# Antibody loop swaps against a Devosia SpoVG family protein

The target is a SpoVG family protein from Devosia: MRVIQTHLMAPSGHRTGHTCLGFFDLELSSNVRLYKIALLRMRDGRFRSVAPYAGKNLAATFSPALAERITALALDAFGEHAHAA

The starting antibody Fv, numbered sequentially along each chain: VH: DVQLQESGPSLVKPSQTLSLTCSVTGDSVKSGLWSWIRKFPGNRLEYMGYVFYDNIRFYNPSLKSRISITRDTSKNQYYLDLNSVTTEDTATYYCANFSGKYWGQGTLVTVSA VL: DIVLTQSPATLSVTPGNSVSLSCRASQSVYDLLHWYQQKSHESPRLLIKFVDERLSGIPSRFSGSGSGTDFTLSINSVETEDFGMYFCQQRRGNDLTFGGGTKLEIK

Here is the predicted structure of the unmutated complex.
Amino acid sequence: MRVIQTHLMAPSGHRTGHTCLGFFDLELSSNVRLYKIALLRMRDGRFRSVAPYAGKNLAATFSPALAERITALALDAFGEHAHAA
Amino acid sequence: DVQLQESGPSLVKPSQTLSLTCSVTGDSVKSGLWSWIRKFPGNRLEYMGYVFYDNIRFYNPSLKSRISITRDTSKNQYYLDLNSVTTEDTATYYCANFSGKYWGQGTLVTVSA
Amino acid sequence: DIVLTQSPATLSVTPGNSVSLSCRASQSVYDLLHWYQQKSHESPRLLIKFVDERLSGIPSRFSGSGSGTDFTLSINSVETEDFGMYFCQQRRGNDLTFGGGTKLEIK
Repeated sequence: MRVIQTHLMAPSGHRTGHTCLGFFDLELSSNVRLYKIALLRMRDGRFRSVAPYAGKNLAATFSPALAERITALALDAFGEHAHAA
Repeated sequence: DVQLQESGPSLVKPSQTLSLTCSVTGDSVKSGLWSWIRKFPGNRLEYMGYVFYDNIRFYNPSLKSRISITRDTSKNQYYLDLNSVTTEDTATYYCANFSGKYWGQGTLVTVSA
Repeated sequence: DIVLTQSPATLSVTPGNSVSLSCRASQSVYDLLHWYQQKSHESPRLLIKFVDERLSGIPSRFSGSGSGTDFTLSINSVETEDFGMYFCQQRRGNDLTFGGGTKLEIK
């Protein structure tokens, strides 16, 4: 599992009071890539990763353990010079 | 290659502010998370905090209002300010990127009258 | 707060023998557990991230295992360059913490 690319953007307000910091693309496995996962900063200062919407629903949701791992990988990758392809 | 280098005073008096600079080459402090860690006598490591783009920060609760971590993107540097120091703040101070892949060499700061 | 307890505090070993270093978390950290080496007068060096993923350039004699609260760093056939301090670190949430360390020393 690895982050493919990251896209930092100016922080913007969120409907829940969280801040979107940018997006990243993730190779979940050799057979699955997820695109445009949002990196959020929560009100309590924690980070969270959220898949894009497909219509009214999220395109994916993550178990707690996987969500923590994905977020940790994203934070590492934002320090690694990843950028939009 | 990414390199980090700490600089600042090696001796600080109690009640003063400890101020350190981390100079970064081979990467930009504009993006990513940039950390300060310290090692006390007796080999205990403490994560002090980080700074991220747009002044997003985390500070270890044990350091509360005493700590400030800032950056200057035009100089490609980031900074540690620790207020109201005591002898218990004597440690080797490291700057590092968030992943822990790159560390400065460390600088010993002694707090003594 | 998540407390990491490393044991033993000191481990004496003859080069060529194998060792295991323990890190126990006070609550689950999932697989967000990393291992650092620090030799005398050097900065910490990240060896293994996410329990078992060696960084590039780390010798294959280093390996990690565990999950949740119990983690192990193993060194097969210890070499003289391996002596020093070993720290675990967890990164679950905002409370990033280190273990107290294990000193690996020559017997």

All structures and binding outcomes here come from a model, and none has been measured.

## Around the target's Glu68, Leu21 and Phe78

Light-chain L32F/G93T is predicted to diminish binding sharply. In the starting design, Leu32 of CDR-L1 rests against the target's helical Glu68 and Arg69, while Gly93 only grazes the target. The variant yields no reliable complex, so crowding by either larger side chain is only a guess.

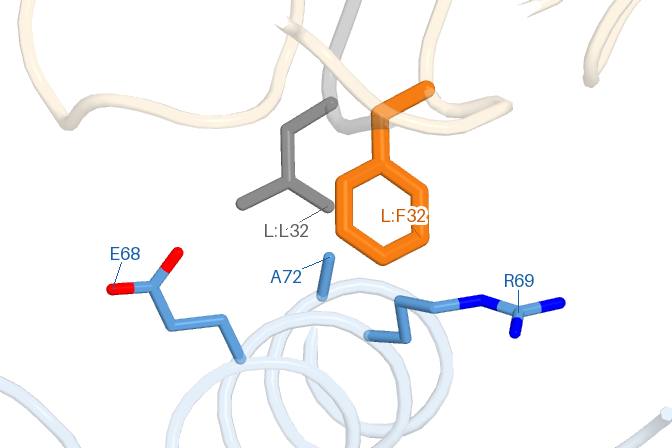
Light-chain L32F beside target Glu68, Arg69 and Ala72, with the old side chain gray, the new one orange and target residues blue. In every panel, a dashed line is a polar contact in that particular model; the description keeps to bonds found in a majority of the models.

Heavy-chain Y53W/F98L is expected to reduce affinity. Tyr53 of CDR-H2 packs against the target's Leu8, Pro11 and Leu21 and hydrogen bonds to the backbone of Met9 and Leu21. Tryptophan reaches target Phe78 but gives up Pro11 and both bonds. In CDR-H3, Leu98 loses the phenylalanine's hold on target Leu75. Either loss could matter.

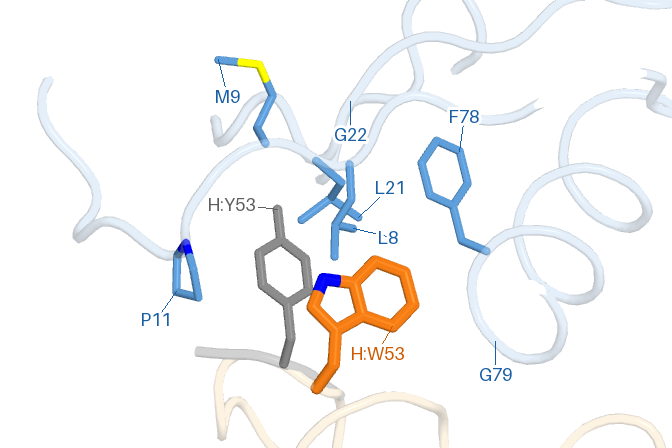
Heavy-chain Y53W among target Leu8, Met9, Pro11, Leu21 and Phe78.

With heavy-chain G32R/Y50K, predicted binding is much weaker. Gly32 of CDR-H1 makes a backbone hydrogen bond with target Phe78, and Tyr50 leans on target Phe47. The model cannot place this variant convincingly, but long, charged side chains may be poor partners for such aromatic surroundings.

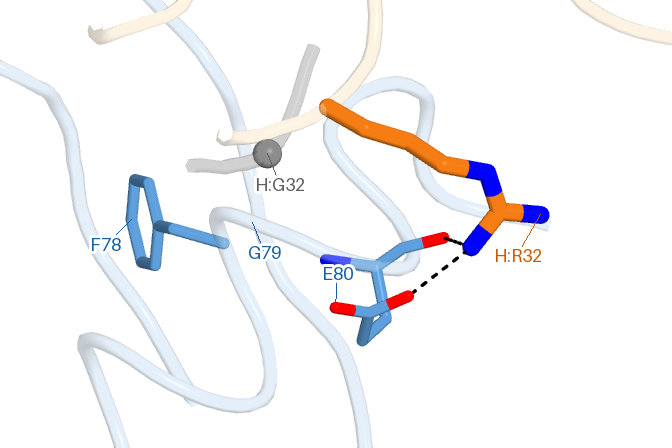
Heavy-chain G32R near target Phe78, Gly79 and Glu80.

## CDR-L3, CDR-L2 and the first loops

Light-chain R92K/N94Q is expected to enhance affinity. Lys92, like the arginine before it, merely brushes target Glu68. Asn94 hardly reaches the target's Gly45 and Arg46, whereas glutamine, one carbon longer, hydrogen bonds to the Gly45 backbone. That bond may explain the gain, though neither swap is tested alone. Some heavy-chain contacts disappear, including Gly32's backbone bond, yet this variant becomes the incumbent.

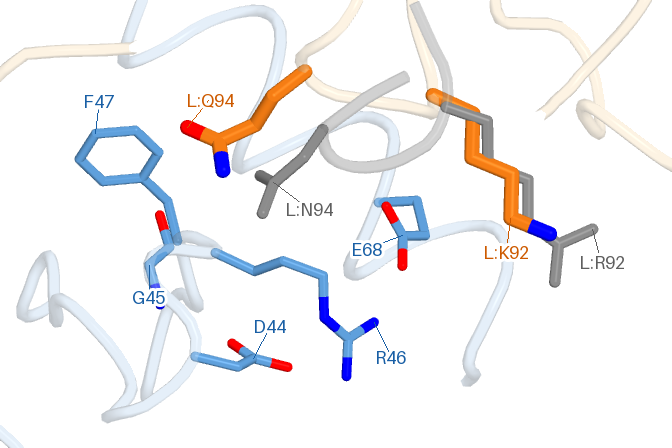
Light-chain N94Q and R92K with target Gly45, Arg46, Phe47 and Glu68.

Light-chain F50Y/Q94Y is expected to hurt badly. Tyr50 of CDR-L2 keeps the phenylalanine's packing on the target's Arg69, Ala72 and Leu73, and adds hydrogen bonds to Asp76 and the Ala72 backbone. Tyr94, however, loses the bond to target Gly45 and finds no stable replacement. Extra hydrogen bonds at one site do not guarantee an overall gain.

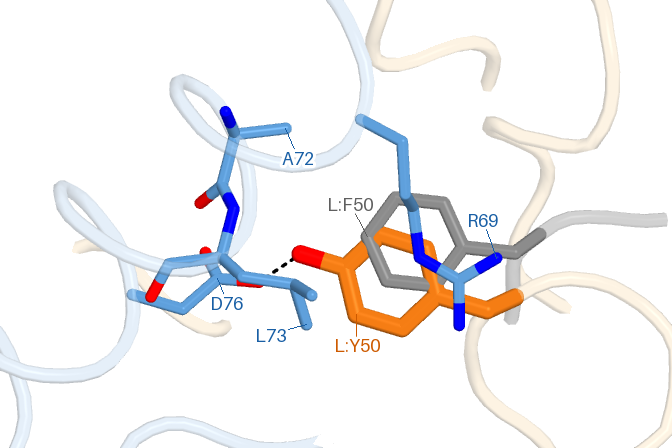
Light-chain F50Y against target Arg69, Ala72, Leu73 and Asp76.

Heavy-chain S31W with light-chain D31A is predicted to diminish binding. Trp31 settles on the target's Leu8, Ala82 and Ala84, where serine makes only glancing contact. But alanine cannot replace Asp31's salt bridge to target Arg69, and light-chain Phe50 also slips off that arginine. Those losses plausibly outweigh the new packing.

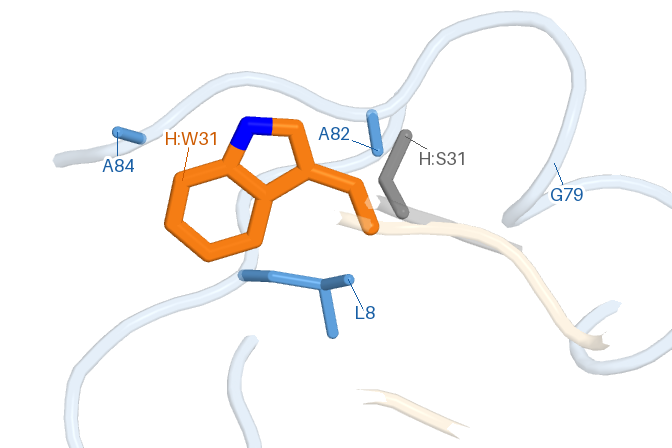
Heavy-chain S31W near target Leu8, Gly79, Ala82 and Ala84.

## Along the target's helical face

Predicted binding is far weaker for heavy-chain S99Y with light-chain Y30M. In the incumbent, little Ser99 sits against target Asp76, and the Tyr30 ring lies on target Ala65 and Glu68. One swap adds bulk and the other removes a flat surface, but without a trustworthy structure their effects cannot be separated.

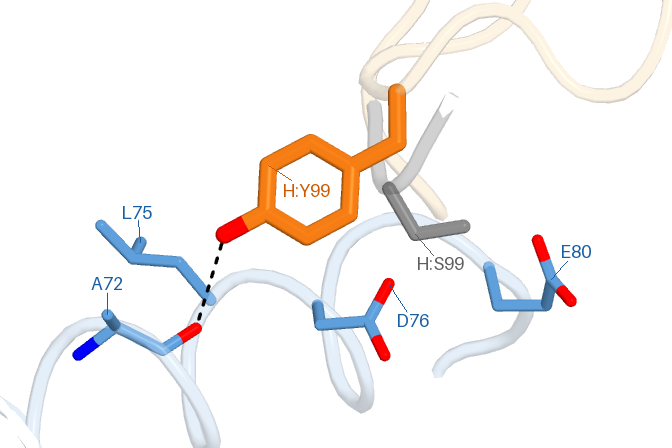
Heavy-chain S99Y beside target Ala72, Leu75, Asp76 and Glu80.

Heavy-chain R57I with light-chain D31L is expected to reduce affinity greatly. Arg57 of CDR-H2 scarcely meets target Arg41, while Ile57 hydrogen bonds to it through its own backbone, and heavy-chain Tyr50 gains a bond to it too. Leu31 packs on target Arg69 but cannot pair with its charge. Light-chain Phe50 again leaves Arg69, and heavy-chain Leu33 leaves target Leu75. The missing salt bridge is the recurring suspect.

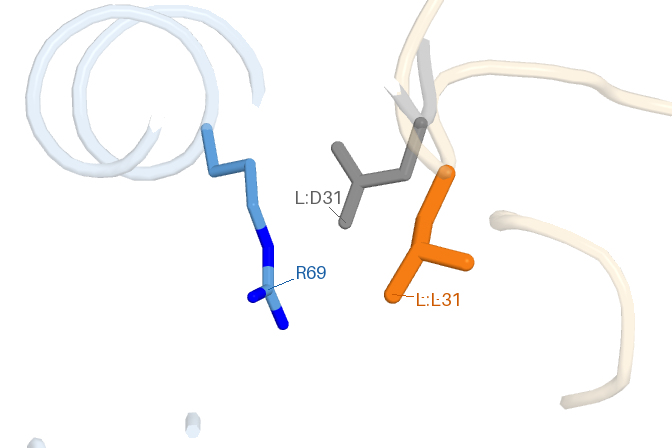
Light-chain D31L next to target Arg69.

Light-chain D31I/Q94W is predicted to diminish binding severely. It removes both the aspartate that pairs with target Arg69 and the glutamine that bonds to target Gly45. No dependable binding mode emerges, which fits the idea that these positions prefer polar side chains.

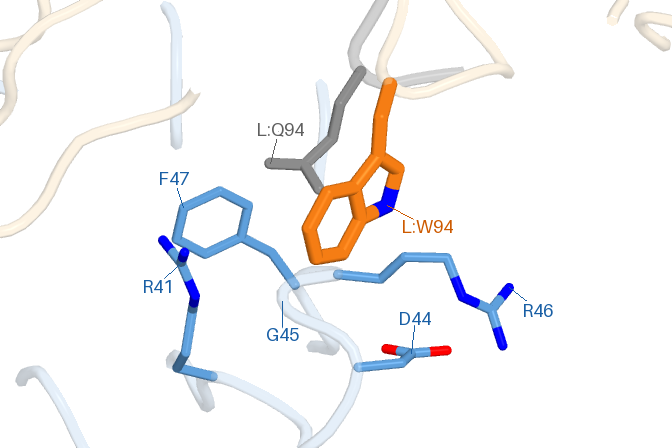
Light-chain Q94W near target Arg41, Gly45, Arg46 and Phe47, with the variant laid onto the earlier design's pose.

Heavy-chain G32V with light-chain L32K is expected to hurt a great deal. Gly32 now only skims target Phe78 and Gly79, and Leu32 still rests on target Glu68 and Arg69. The variant's placement is uncertain. Valine may restrict a backbone that needs glycine's freedom, or lysine may sit badly beside Arg69.

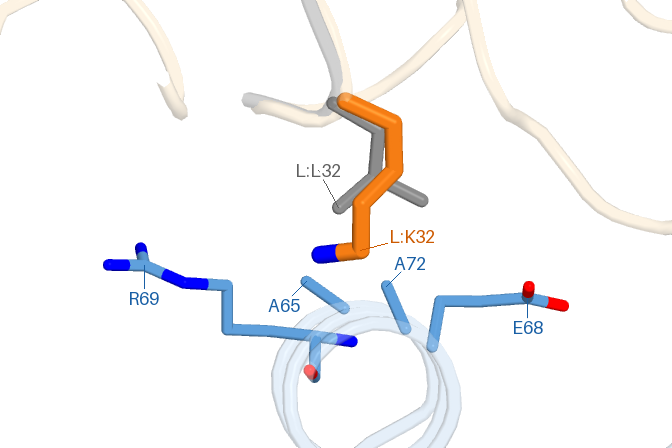
Light-chain L32K near target Ala65, Glu68, Arg69 and Ala72, with the variant laid onto the earlier design's pose.

## CDR-H2 and its light-chain partners

For heavy-chain F52M with light-chain F50Y, predicted binding is weaker. Phe52 occupies a hydrophobic patch formed by the target's Leu8, Phe47 and Phe78. Methionine keeps Phe47 and picks up Leu21 but lets go of the others, while heavy-chain Ile56 loses Leu21. Tyr50 again bonds to target Ala72 and Asp76, and heavy-chain Gly32 regains its backbone bond. These additions apparently fail to compensate.

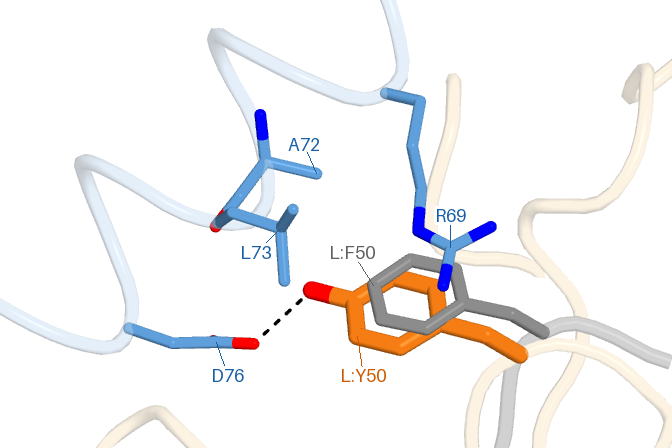
Light-chain F50Y alongside target Arg69, Ala72, Leu73 and Asp76.

Heavy-chain F52L with light-chain L32P is expected to reduce affinity steeply. Leucine offers that hydrophobic patch less surface than phenylalanine, and proline could distort CDR-L1 where it meets target Glu68 and Arg69. Both explanations are tentative, since the model settles on no credible complex.

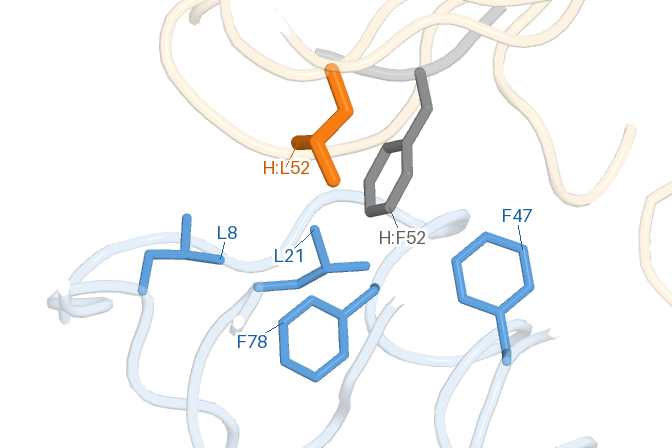
Heavy-chain F52L among target Leu8, Leu21, Phe47 and Phe78.

Heavy-chain I56M with light-chain F50W is expected to hurt. Ile56 spans the target's Leu21 and Arg41, but methionine holds only Arg41, and heavy-chain Tyr50 loses target Phe47. Trp50 covers the same target residues as phenylalanine, namely Arg69, Ala72 and Leu73. The bigger ring finds no new partner while packing on the strands thins, which may explain the decline.

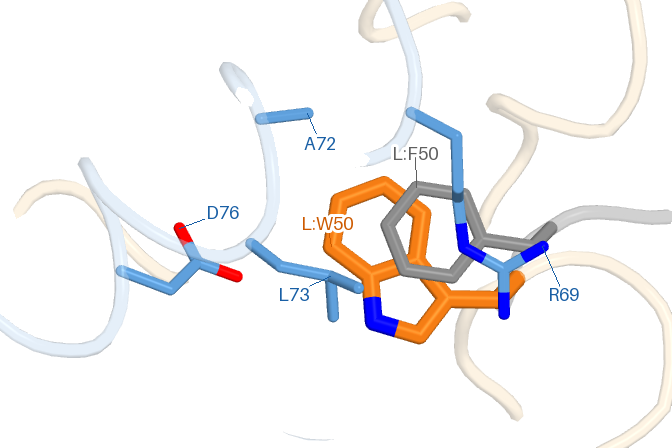
Light-chain F50W facing target Arg69, Ala72, Leu73 and Asp76.

## Around the target's Arg41, Leu75 and Phe78

Heavy-chain R57T/F98Y is predicted to boost binding. Thr57 makes the backbone hydrogen bond to target Arg41 that isoleucine also makes, and Tyr98 keeps the aromatic contact with target Leu75. Removing a positive charge near Arg41 may let the loop approach, this time with the light-chain salt bridge intact. Neither swap is isolated, and both carry forward in the new incumbent.

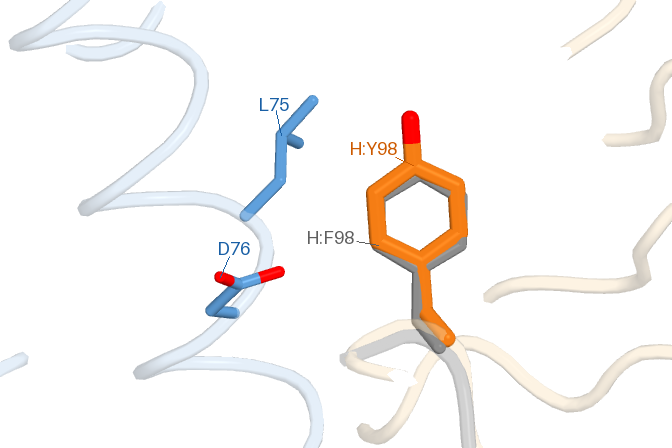
Heavy-chain F98Y beside target Leu75 and Asp76.

Heavy-chain G32S with light-chain Y30W is expected to reduce affinity. Ser32 turns glycine's faint contact into hydrogen bonds with the backbone of target Phe78 and Gly79, and nearby heavy-chain residues gain contacts there. Trp30 adds target Arg69 to the tyrosine's Ala65 and Glu68. However, heavy-chain Ser99 loses its packing on target Asp76 and its bond to Glu80, and light-chain Leu32 leaves Glu68. The local gains seem to come at the expense of the fit elsewhere.

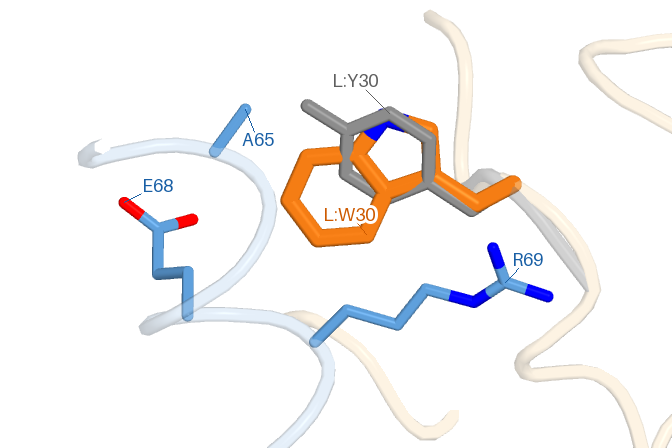
Light-chain Y30W with target Ala65, Glu68 and Arg69, with the old binder laid onto the new pose.

With heavy-chain S31Y/F52W, predicted binding is stronger. Tyr31 packs on the target's Leu8 and Ala82, replacing serine's marginal contact. Trp52 retains the target's Leu8, Phe47 and Phe78 and extends to Leu21, Leu39 and Leu75. The broad indole probably fills this patch better than phenylalanine, methionine or leucine, although Tyr31 may share the credit. Both swaps are kept.

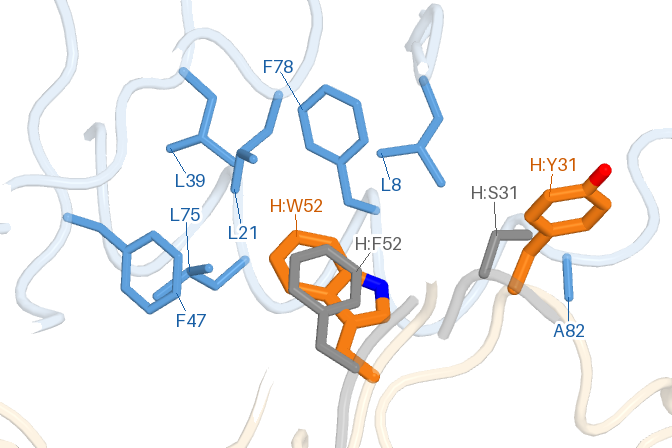
Heavy-chain F52W and S31Y among target Leu8, Leu21, Leu39, Phe47, Leu75, Phe78 and Ala82.

## The whole interface

That variant is the best overall, combining heavy-chain S31Y/F52W/R57T/F98Y with light-chain R92K/N94Q. Its interface is modelled with confidence, and its predicted binding is far stronger than the starting design's.

Its sequence is: VH: DVQLQESGPSLVKPSQTLSLTCSVTGDSVKYGLWSWIRKFPGNRLEYMGYVWYDNITFYNPSLKSRISITRDTSKNQYYLDLNSVTTEDTATYYCANYSGKYWGQGTLVTVSA VL: DIVLTQSPATLSVTPGNSVSLSCRASQSVYDLLHWYQQKSHESPRLLIKFVDERLSGIPSRFSGSGSGTDFTLSINSVETEDFGMYFCQQRKGQDLTFGGGTKLEIK

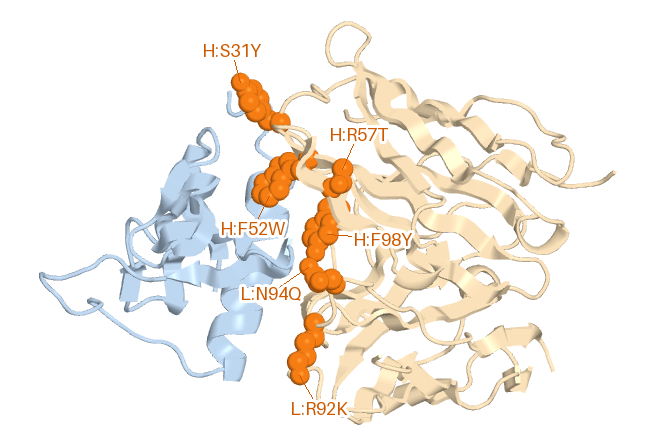
The whole final complex, with the target pale blue, the binder pale orange and side chains that differ from the start as orange spheres.

On the heavy chain, the predictions favor aromatics against the target's hydrophobic surfaces: Trp52 between strands and helix, Tyr31 on Leu8 and Ala82, Tyr50 on Phe47, and Tyr98 on Leu75. They also favor Tyr53 for its bonds to the target backbone, Ile56 for packing, uncharged Thr57 beside target Arg41, and small Ser99 by target Asp76 and Glu80.

On the light chain, they favor matched charges, with Asp31 and Glu53 pairing with target Arg69 and Arg91 with target Asp76. Tyr30, Leu32 and Phe50 supply packing along the helical face. Glutamine suits position 94, although in the final model it packs on target Arg46 instead of bonding to Gly45.

The predictions argue against losing light-chain Asp31's charge, putting aromatics at light-chain 94, shrinking heavy-chain 52, or replacing heavy-chain Gly32, light-chain Leu32 or light-chain Phe50. Since every variant pairs two swaps, these preferences are inferences, best supported where a pattern repeats with different partners.